Interviewer: An exposed tryptophan lies on the beta sheet of our target, the bacterial iron donor protein CyaY.

The target sequence is: MSDSAFESLADSLLAALEEGIGAHADAELQGGILTVDGHDGTWVVNKHAPTRQIWLSSPQSGARHYAFDAASSQWKDTRGGPDLLAHLSAELGVSLEWRPS

The starting nanobody is: QVQLVESGGGMVQPGGSLRLSCAASGFPVEDRMMSWVRRAPGKGPEWVSTIMSDRAPPNYADSVKGRFTISRDNAKNTLYLQMNSLKPEDTALYYCAADDARKGRIHWGQGTQVTVSS

Here is the predicted structure of the unmutated complex.
Amino acid sequence: MSDSAFESLADSLLAALEEGIGAHADAELQGGILTVDGHDGTWVVNKHAPTRQIWLSSPQSGARHYAFDAASSQWKDTRGGPDLLAHLSAELGVSLEWRPS
Amino acid sequence: QVQLVESGGGMVQPGGSLRLSCAASGFPVEDRMMSWVRRAPGKGPEWVSTIMSDRAPPNYADSVKGRFTISRDNAKNTLYLQMNSLKPEDTALYYCAADDARKGRIHWGQGTQVTVSS
Repeated sequence: MSDSAFESLADSLLAALEEGIGAHADAELQGGILTVDGHDGTWVVNKHAPTRQIWLSSPQSGARHYAFDAASSQWKDTRGGPDLLAHLSAELGVSLEWRPS
Repeated sequence: QVQLVESGGGMVQPGGSLRLSCAASGFPVEDRMMSWVRRAPGKGPEWVSTIMSDRAPPNYADSVKGRFTISRDNAKNTLYLQMNSLKPEDTALYYCAADDARKGRIHWGQGTQVTVSS
């Protein structure tokens, strides 16, 4: 995956998350960093260009890293957990959807 | 070789302060998400705090918010945890952790003991 392809996918993802989460919680996207203030704490979702990953800091589950898998169109957990959308949906109690285009 | 070495633990009275350090080698601390995790006697690990970048706000467990501050010094390749207003419930072995996203694993230090008692 090229750097520009990663940036496009990551920016699309973060924008969709801000919109989908923002209906239910305080979500703010600035400079490639999404912050979500929920009842149980703050989630931070950051695009990390050097590794071509999405990085999550969750107040419930801690640190997670996600890499885009083209075959499934998912941001997969590098440690084998649920994909990014499934994980955030479960922790935030919302139904989040995203697709690459 | 990735190595994490914690220091700065000790005995302190309730209301006191400690600053933990985690010296990292084998990788730059700015290249990974870094966390503090603690284990109280007879309990499993409890996540305390995570820092992912200098631009993103750090994150904290509810039990330590407003009292603990995570930070790092990239020039010294060191992670810190400033712990203020310590309580007996903060007594634990505190571990530094670095996520290795490339290998899908977590590297741990040996831990440093914090004991809060009157």

With each chain numbered sequentially, rather than by an antibody scheme, how do they meet?

Designer: All structures and outcomes here are computed, not measured, and real binding may differ. The binder's Met33 in CDR1 and Met52 in CDR2 lie against that tryptophan, target Trp55. Binder Asn59 hydrogen-bonds to target Ser57 and the backbone of Thr42, while CDR3 reaches target His65 and Arg79. This design is our reference until a trial improves on it.

Interviewer: What does M52L+R55I do in CDR2?

Designer: It is predicted to be deleterious. Binder Met52 spreads across target Val44, Asn46, Trp55, Leu56 and Ser57, whereas binder Arg55 only grazes target Gly31 and Ile33. The variant cannot be placed reliably. Branched leucine may fit the sheet less well, but either mutation could be responsible.

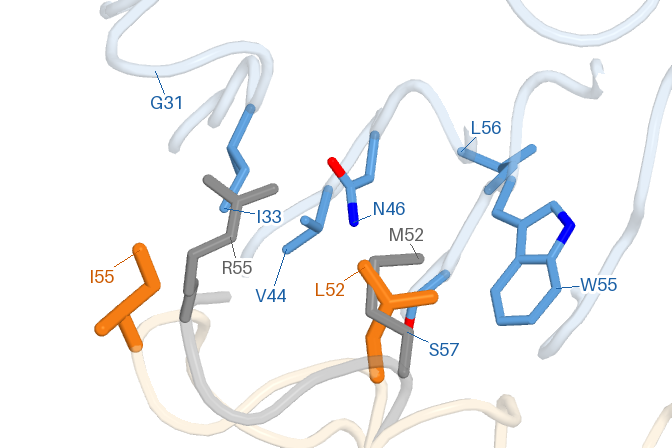
M52L+R55I near target Ile33, Val44 and Trp55, with old side chains gray, new ones orange and target residues blue. Each close-up shows one of several predicted models, with close polar atoms joined by dashes; some don't hold up in repeat predictions, and the text doesn't count them.

Interviewer: And V29F+R55G+R105K+I106Q, across all three loops?

Designer: That set is predicted to be strongly deleterious. Of these binder residues, only Ile106 makes substantial contact in the reference, against target Arg79. No dependable complex emerges afterward, so the contacts cannot identify the cause.

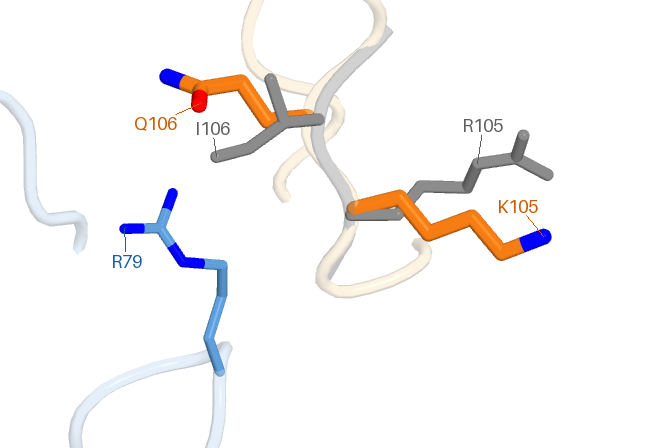
I106Q+R105K beside target Arg79, overlaid on the reference pose.

Interviewer: How about M52F+S53D+A101S+I106Q?

Designer: This is predicted to be strongly beneficial, and it becomes the reference. In CDR2, Phe52 lays a ring against target Val44, Asn46, Trp55 and Ser57. Asp53, replacing a serine with no steady contact, hydrogen-bonds to target His48 and touches Trp55. In CDR3, Ser101 adds hydrogen bonds to target Gln53, and Gln106 adds one to target Arg79. An aromatic centre with polar partners around it plausibly suits this sheet, though no mutation can take sole credit.

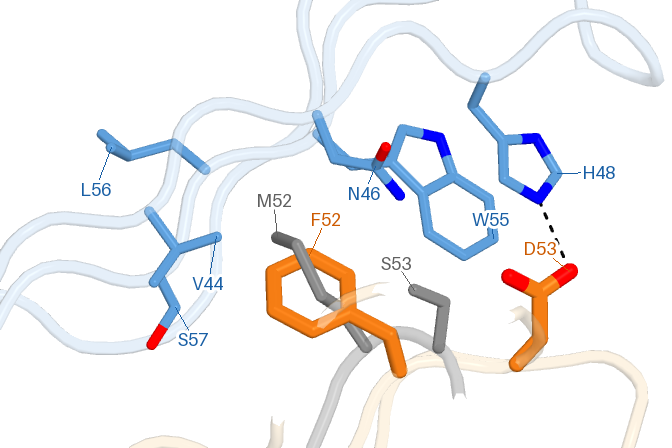
M52F+S53D with target Val44, Asn46, His48, Trp55 and Ser57.

Interviewer: From there, what follows from D31E+R32G+S35F+S101D?

Designer: The combination is predicted to be strongly deleterious. The binder adopts a different pose, with CDR1's Phe35 against target Val44 and Ser57. Binder position 101 trades its hydrogen bonds to target Gln53 for a salt bridge with Arg79. New contacts apparently need not compensate for a disrupted arrangement.

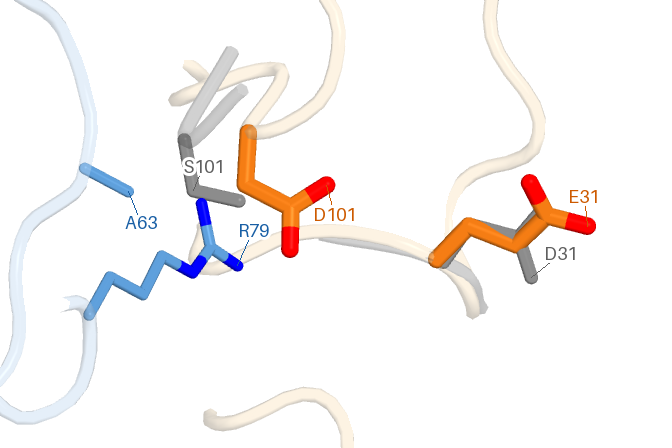
S101D+D31E with target Ala63 and Arg79, the old binder overlaid on the new pose.

Interviewer: What about T50I+D54S in CDR2?

Designer: The pair is predicted to be strongly deleterious. In the reference, binder Thr50 rests against target Ser57, and binder Asp54 hydrogen-bonds to target Asn46. The variant has no trustworthy placement. Isoleucine might crowd the small polar serine, but the two effects are inseparable here.

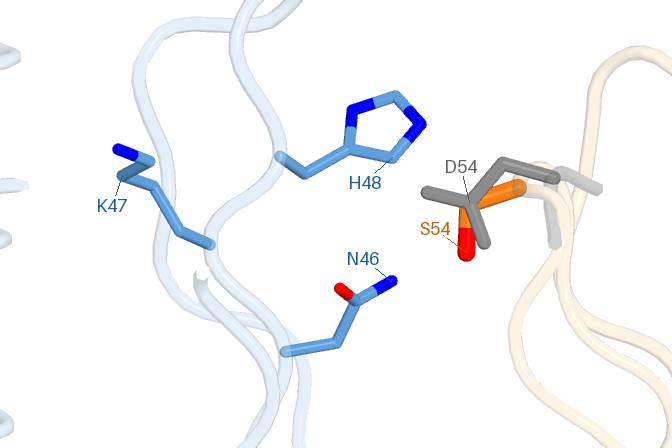
D54S near target Asn46, Lys47 and His48, overlaid on the reference pose.

Interviewer: How does F52M+D53W+R102E+Q106I fare?

Designer: It is predicted to be strongly deleterious. Binder Met52 retains only target Trp55 among the ring's partners, and binder Ile106 cannot hydrogen-bond to target Arg79 as glutamine does. Binder position 102 loses its bond to the backbone of target Pro50. The new tryptophan still bonds to target His48, so the cost may be spread over several losses.

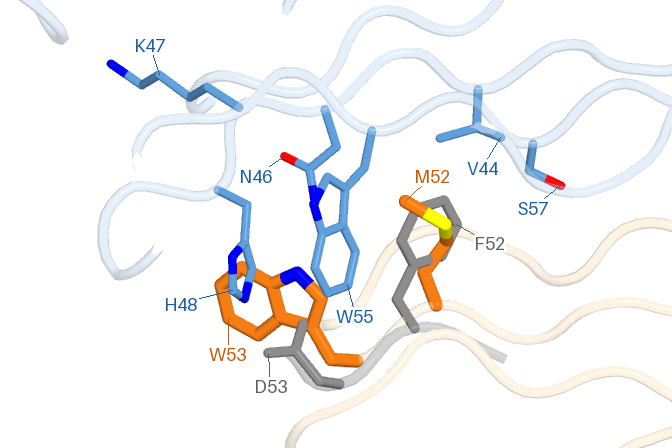
F52M+D53W with target Val44, His48, Trp55 and Ser57.

Interviewer: What does F52R do alone?

Designer: Arginine there is predicted to be strongly deleterious, with no reliable docking. It replaces the ring lying against target Val44 and Trp55, and burying a charge on that largely nonpolar patch is probably costly.

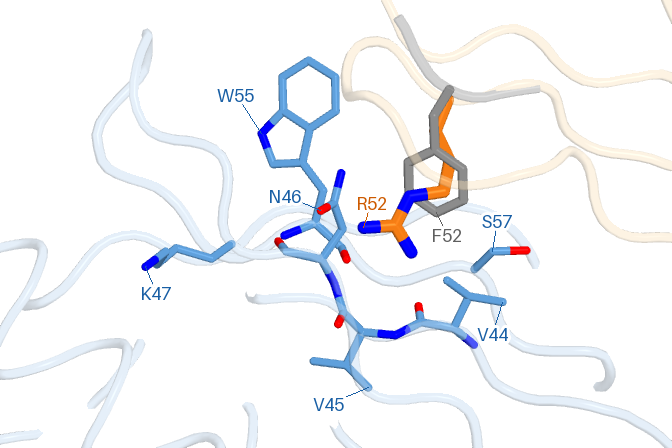
F52R near target Val44, Asn46 and Trp55, overlaid on the reference pose.

Interviewer: And R102Q+G104K in CDR3?

Designer: Together they are predicted to be strongly deleterious. Binder Gln102 gives up the hydrogen bond to target Pro50's backbone, while binder Lys104 presses against target Arg79, where like charges may repel. CDR2 also loosens, with Asp53 leaving target Trp55.

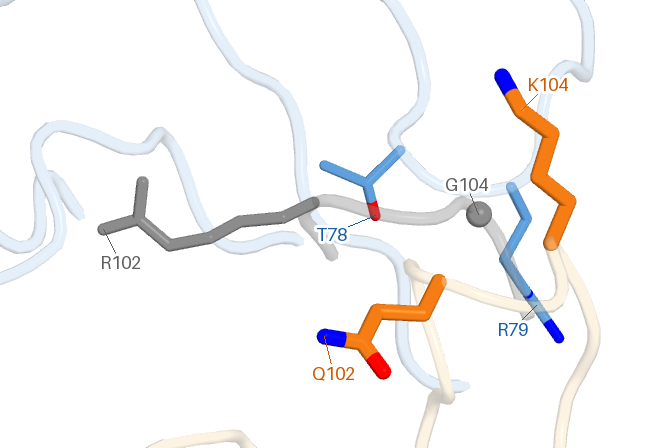
G104K+R102Q with target Thr78 and Arg79, the old binder overlaid on the new pose.

Interviewer: What comes of M33Q+D54H+D99T+S101H?

Designer: This trial is predicted to be strongly deleterious. Binder Met33, Asp99 and Ser101 all meet target His65 in the reference, and binder Asp54 bonds to target Asn46. A more polar residue at 33 and a bulkier one at 101 could upset that cluster, although the variant's placement is too uncertain to tell.

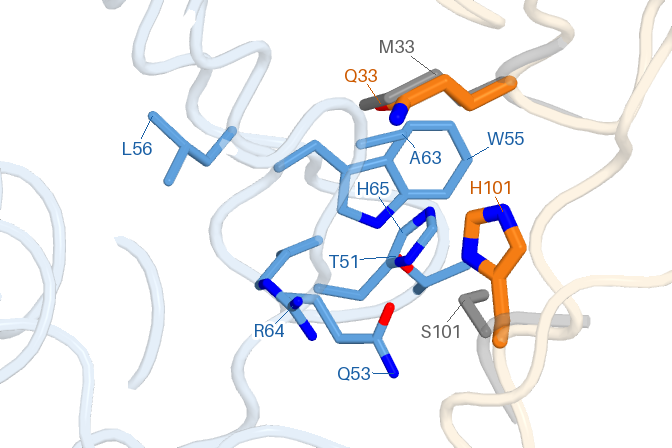
M33Q+S101H near target Gln53, Trp55 and His65, overlaid on the reference pose.

Interviewer: What happens with F52A?

Designer: Alanine is predicted to be strongly deleterious, leaving no convincing complex. A methyl group cannot span target Val44, Trp55 and Ser57 as the ring does, which suggests this position needs size and shape as well as nonpolar character.

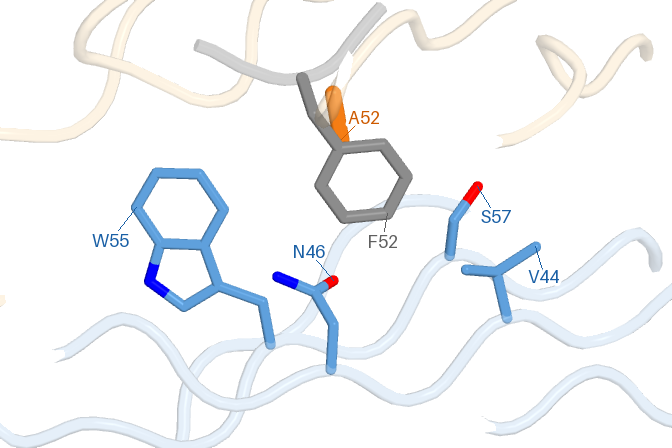
F52A with target Val44, Asn46, Trp55 and Ser57.

Interviewer: And N59Y, further along CDR2?

Designer: That mutation is predicted to be strongly deleterious. Binder Asn59 hydrogen-bonds to target Ser57 and the Thr42 backbone while touching Val44. With tyrosine, the binder finds no settled position, probably because a large ring cannot reproduce the compact amide's bonding geometry.

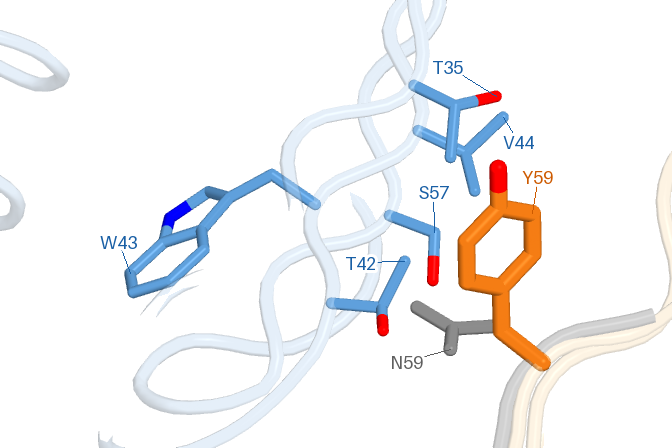
N59Y near target Thr42, Val44 and Ser57, overlaid on the reference pose.

Interviewer: What about the charge reversal R32D in CDR1?

Designer: It is predicted to be beneficial and joins the reference. Binder Arg32 only brushes target Trp55, whereas Asp32 sits against Trp55 and hydrogen-bonds to target His65. A short carboxylate seems well placed to accept a bond from that histidine. Elsewhere, binder Arg55 settles against target His48 and Pro50, and binder Asp54 loses its bond to target Asn46, so that bond appears dispensable.

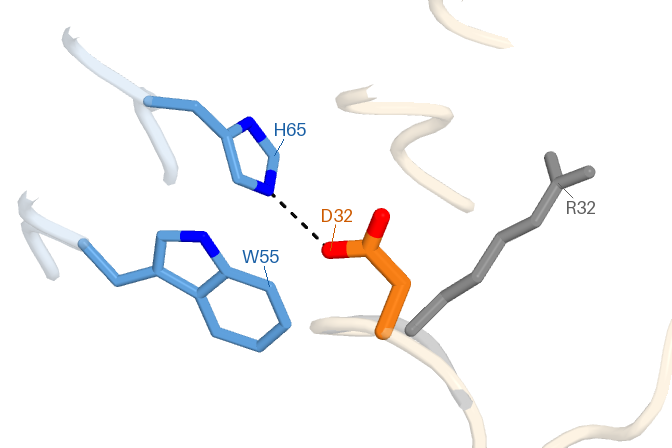
R32D with target Trp55 and His65.

Interviewer: How does K103T compare?

Designer: It is predicted to be neutral and is not carried forward. Neither side chain at this CDR3 position has steady contact with the target. Nearby contacts shuffle, with binder Ser101 gaining target Trp55 but losing its side-chain bond to Gln53.

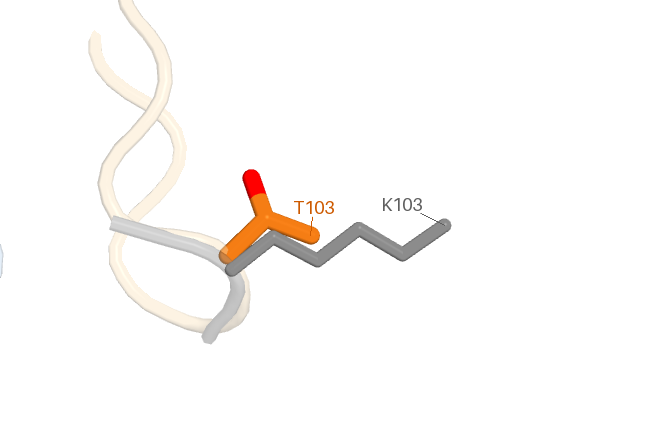
K103T, with no target residue close enough to draw.

Interviewer: And P28N+D31F in CDR1?

Designer: The pair is predicted to be beneficial, giving a new reference. Binder position 28 remains without steady contact, and position 31 still only skims target Trp55, so direct contacts do not explain the gain. An altered loop shape is one possibility.

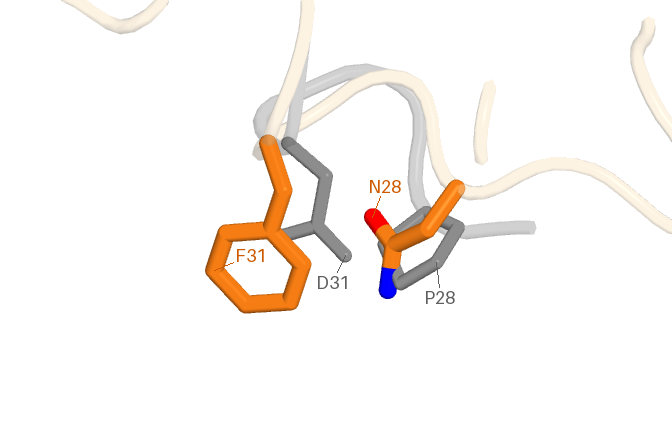
D31F+P28N, with no target residue close enough to draw.

Interviewer: What does D53T do in CDR2?

Designer: Threonine is predicted to be strongly deleterious. It keeps a hydrogen bond to target His48 and contact with Trp55, but no longer nestles against the histidine. Binder Arg55 also comes away from target His48 and Pro50. Aspartate's charge or shape may therefore matter beyond the hydrogen bond itself.

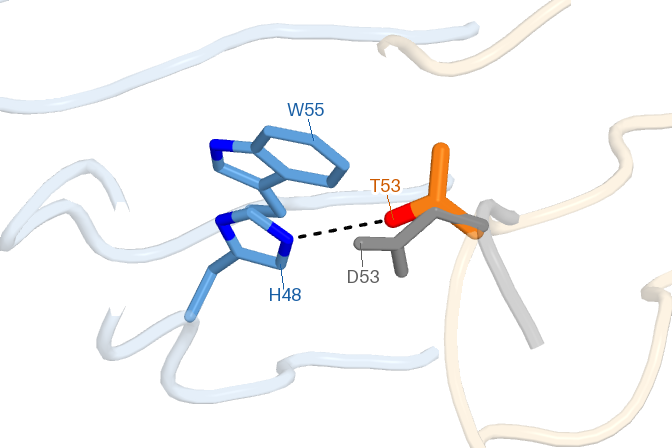
D53T with target His48 and Trp55.

Interviewer: What about F31I+N59E+D100L+S101Q?

Designer: These mutations are predicted to be strongly deleterious, and no clear binding mode remains. Binder Phe31 and Asp100 are peripheral, but Asn59 bonds to target Thr42 and Ser57, and binder Ser101 fits against target Trp55 and His65. Longer side chains may not fit those two sites, though neither mutation is isolated.

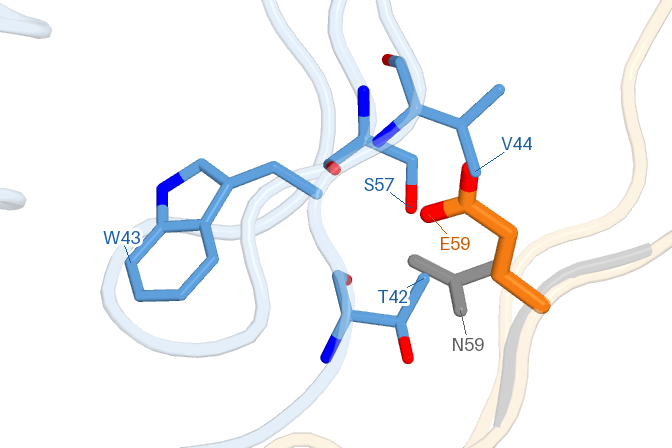
N59E near target Thr42, Val44 and Ser57, overlaid on the reference pose.

Interviewer: And F52L+N59L+S101I+Q106W?

Designer: The set is predicted to be strongly deleterious, with no credible pose. It removes the binder's ring beside target Trp55 and its amides bonding to target Thr42, Ser57 and Arg79. Hydrophobic bulk seems a poor substitute, although the blame cannot be divided.

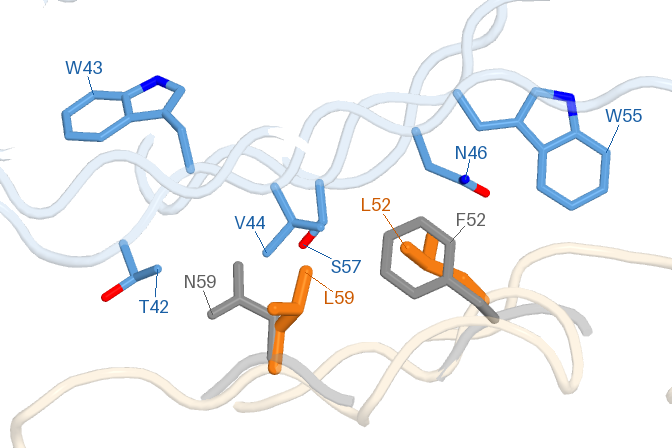
N59L+F52L near target Thr42, Val44, Trp55 and Ser57, overlaid on the reference pose.

Interviewer: Which design comes out best overall?

Designer: The one carrying P28N+D31F+R32D+M52F+S53D+A101S+I106Q. It is predicted to be far better than the start, with a confidently modelled interface.

Its sequence is: QVQLVESGGGMVQPGGSLRLSCAASGFNVEFDMMSWVRRAPGKGPEWVSTIFDDRAPPNYADSVKGRFTISRDNAKNTLYLQMNSLKPEDTALYYCAADDSRKGRQHWGQGTQVTVSS

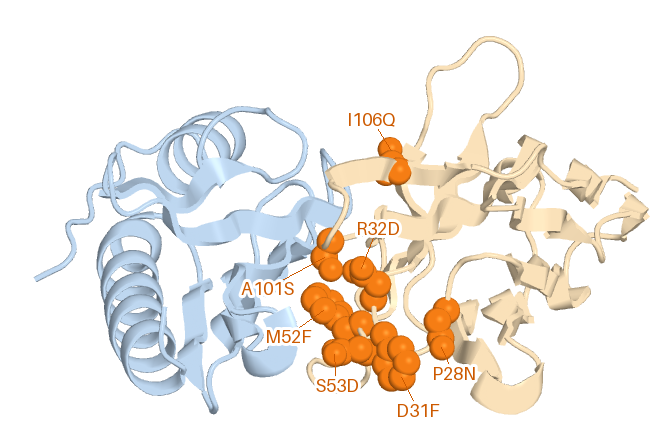
The final complex, with the target pale blue, the binder pale orange and side chains that differ from the start as orange spheres.

Interviewer: So what does this target want from a binder?

Designer: The predictions favor nonpolar cover for target Trp55 and its neighbours, supplied by binder Phe52 and Met33, surrounded by short polar side chains. Single mutations give the clearest support to four binder residues: phenylalanine at 52, aspartate at 53 for target His48, aspartate at 32 for target His65, and asparagine at 59 for target Thr42 and Ser57.

In CDR3, they favor a small Ser101, whose backbone bonds to target Gln53, and Asp99 and Gln106 as partners for target Arg79. That evidence comes from contacts and combined mutations, so it is less direct. Binder Asn28 and Phe31 are favored as a pair, for unclear reasons.

The predictions argue against arginine or a tiny side chain at binder position 52, threonine at 53 and a bulky ring at 59. More tentatively, they disfavor enlarging Ser101 or placing another positive charge against target Arg79.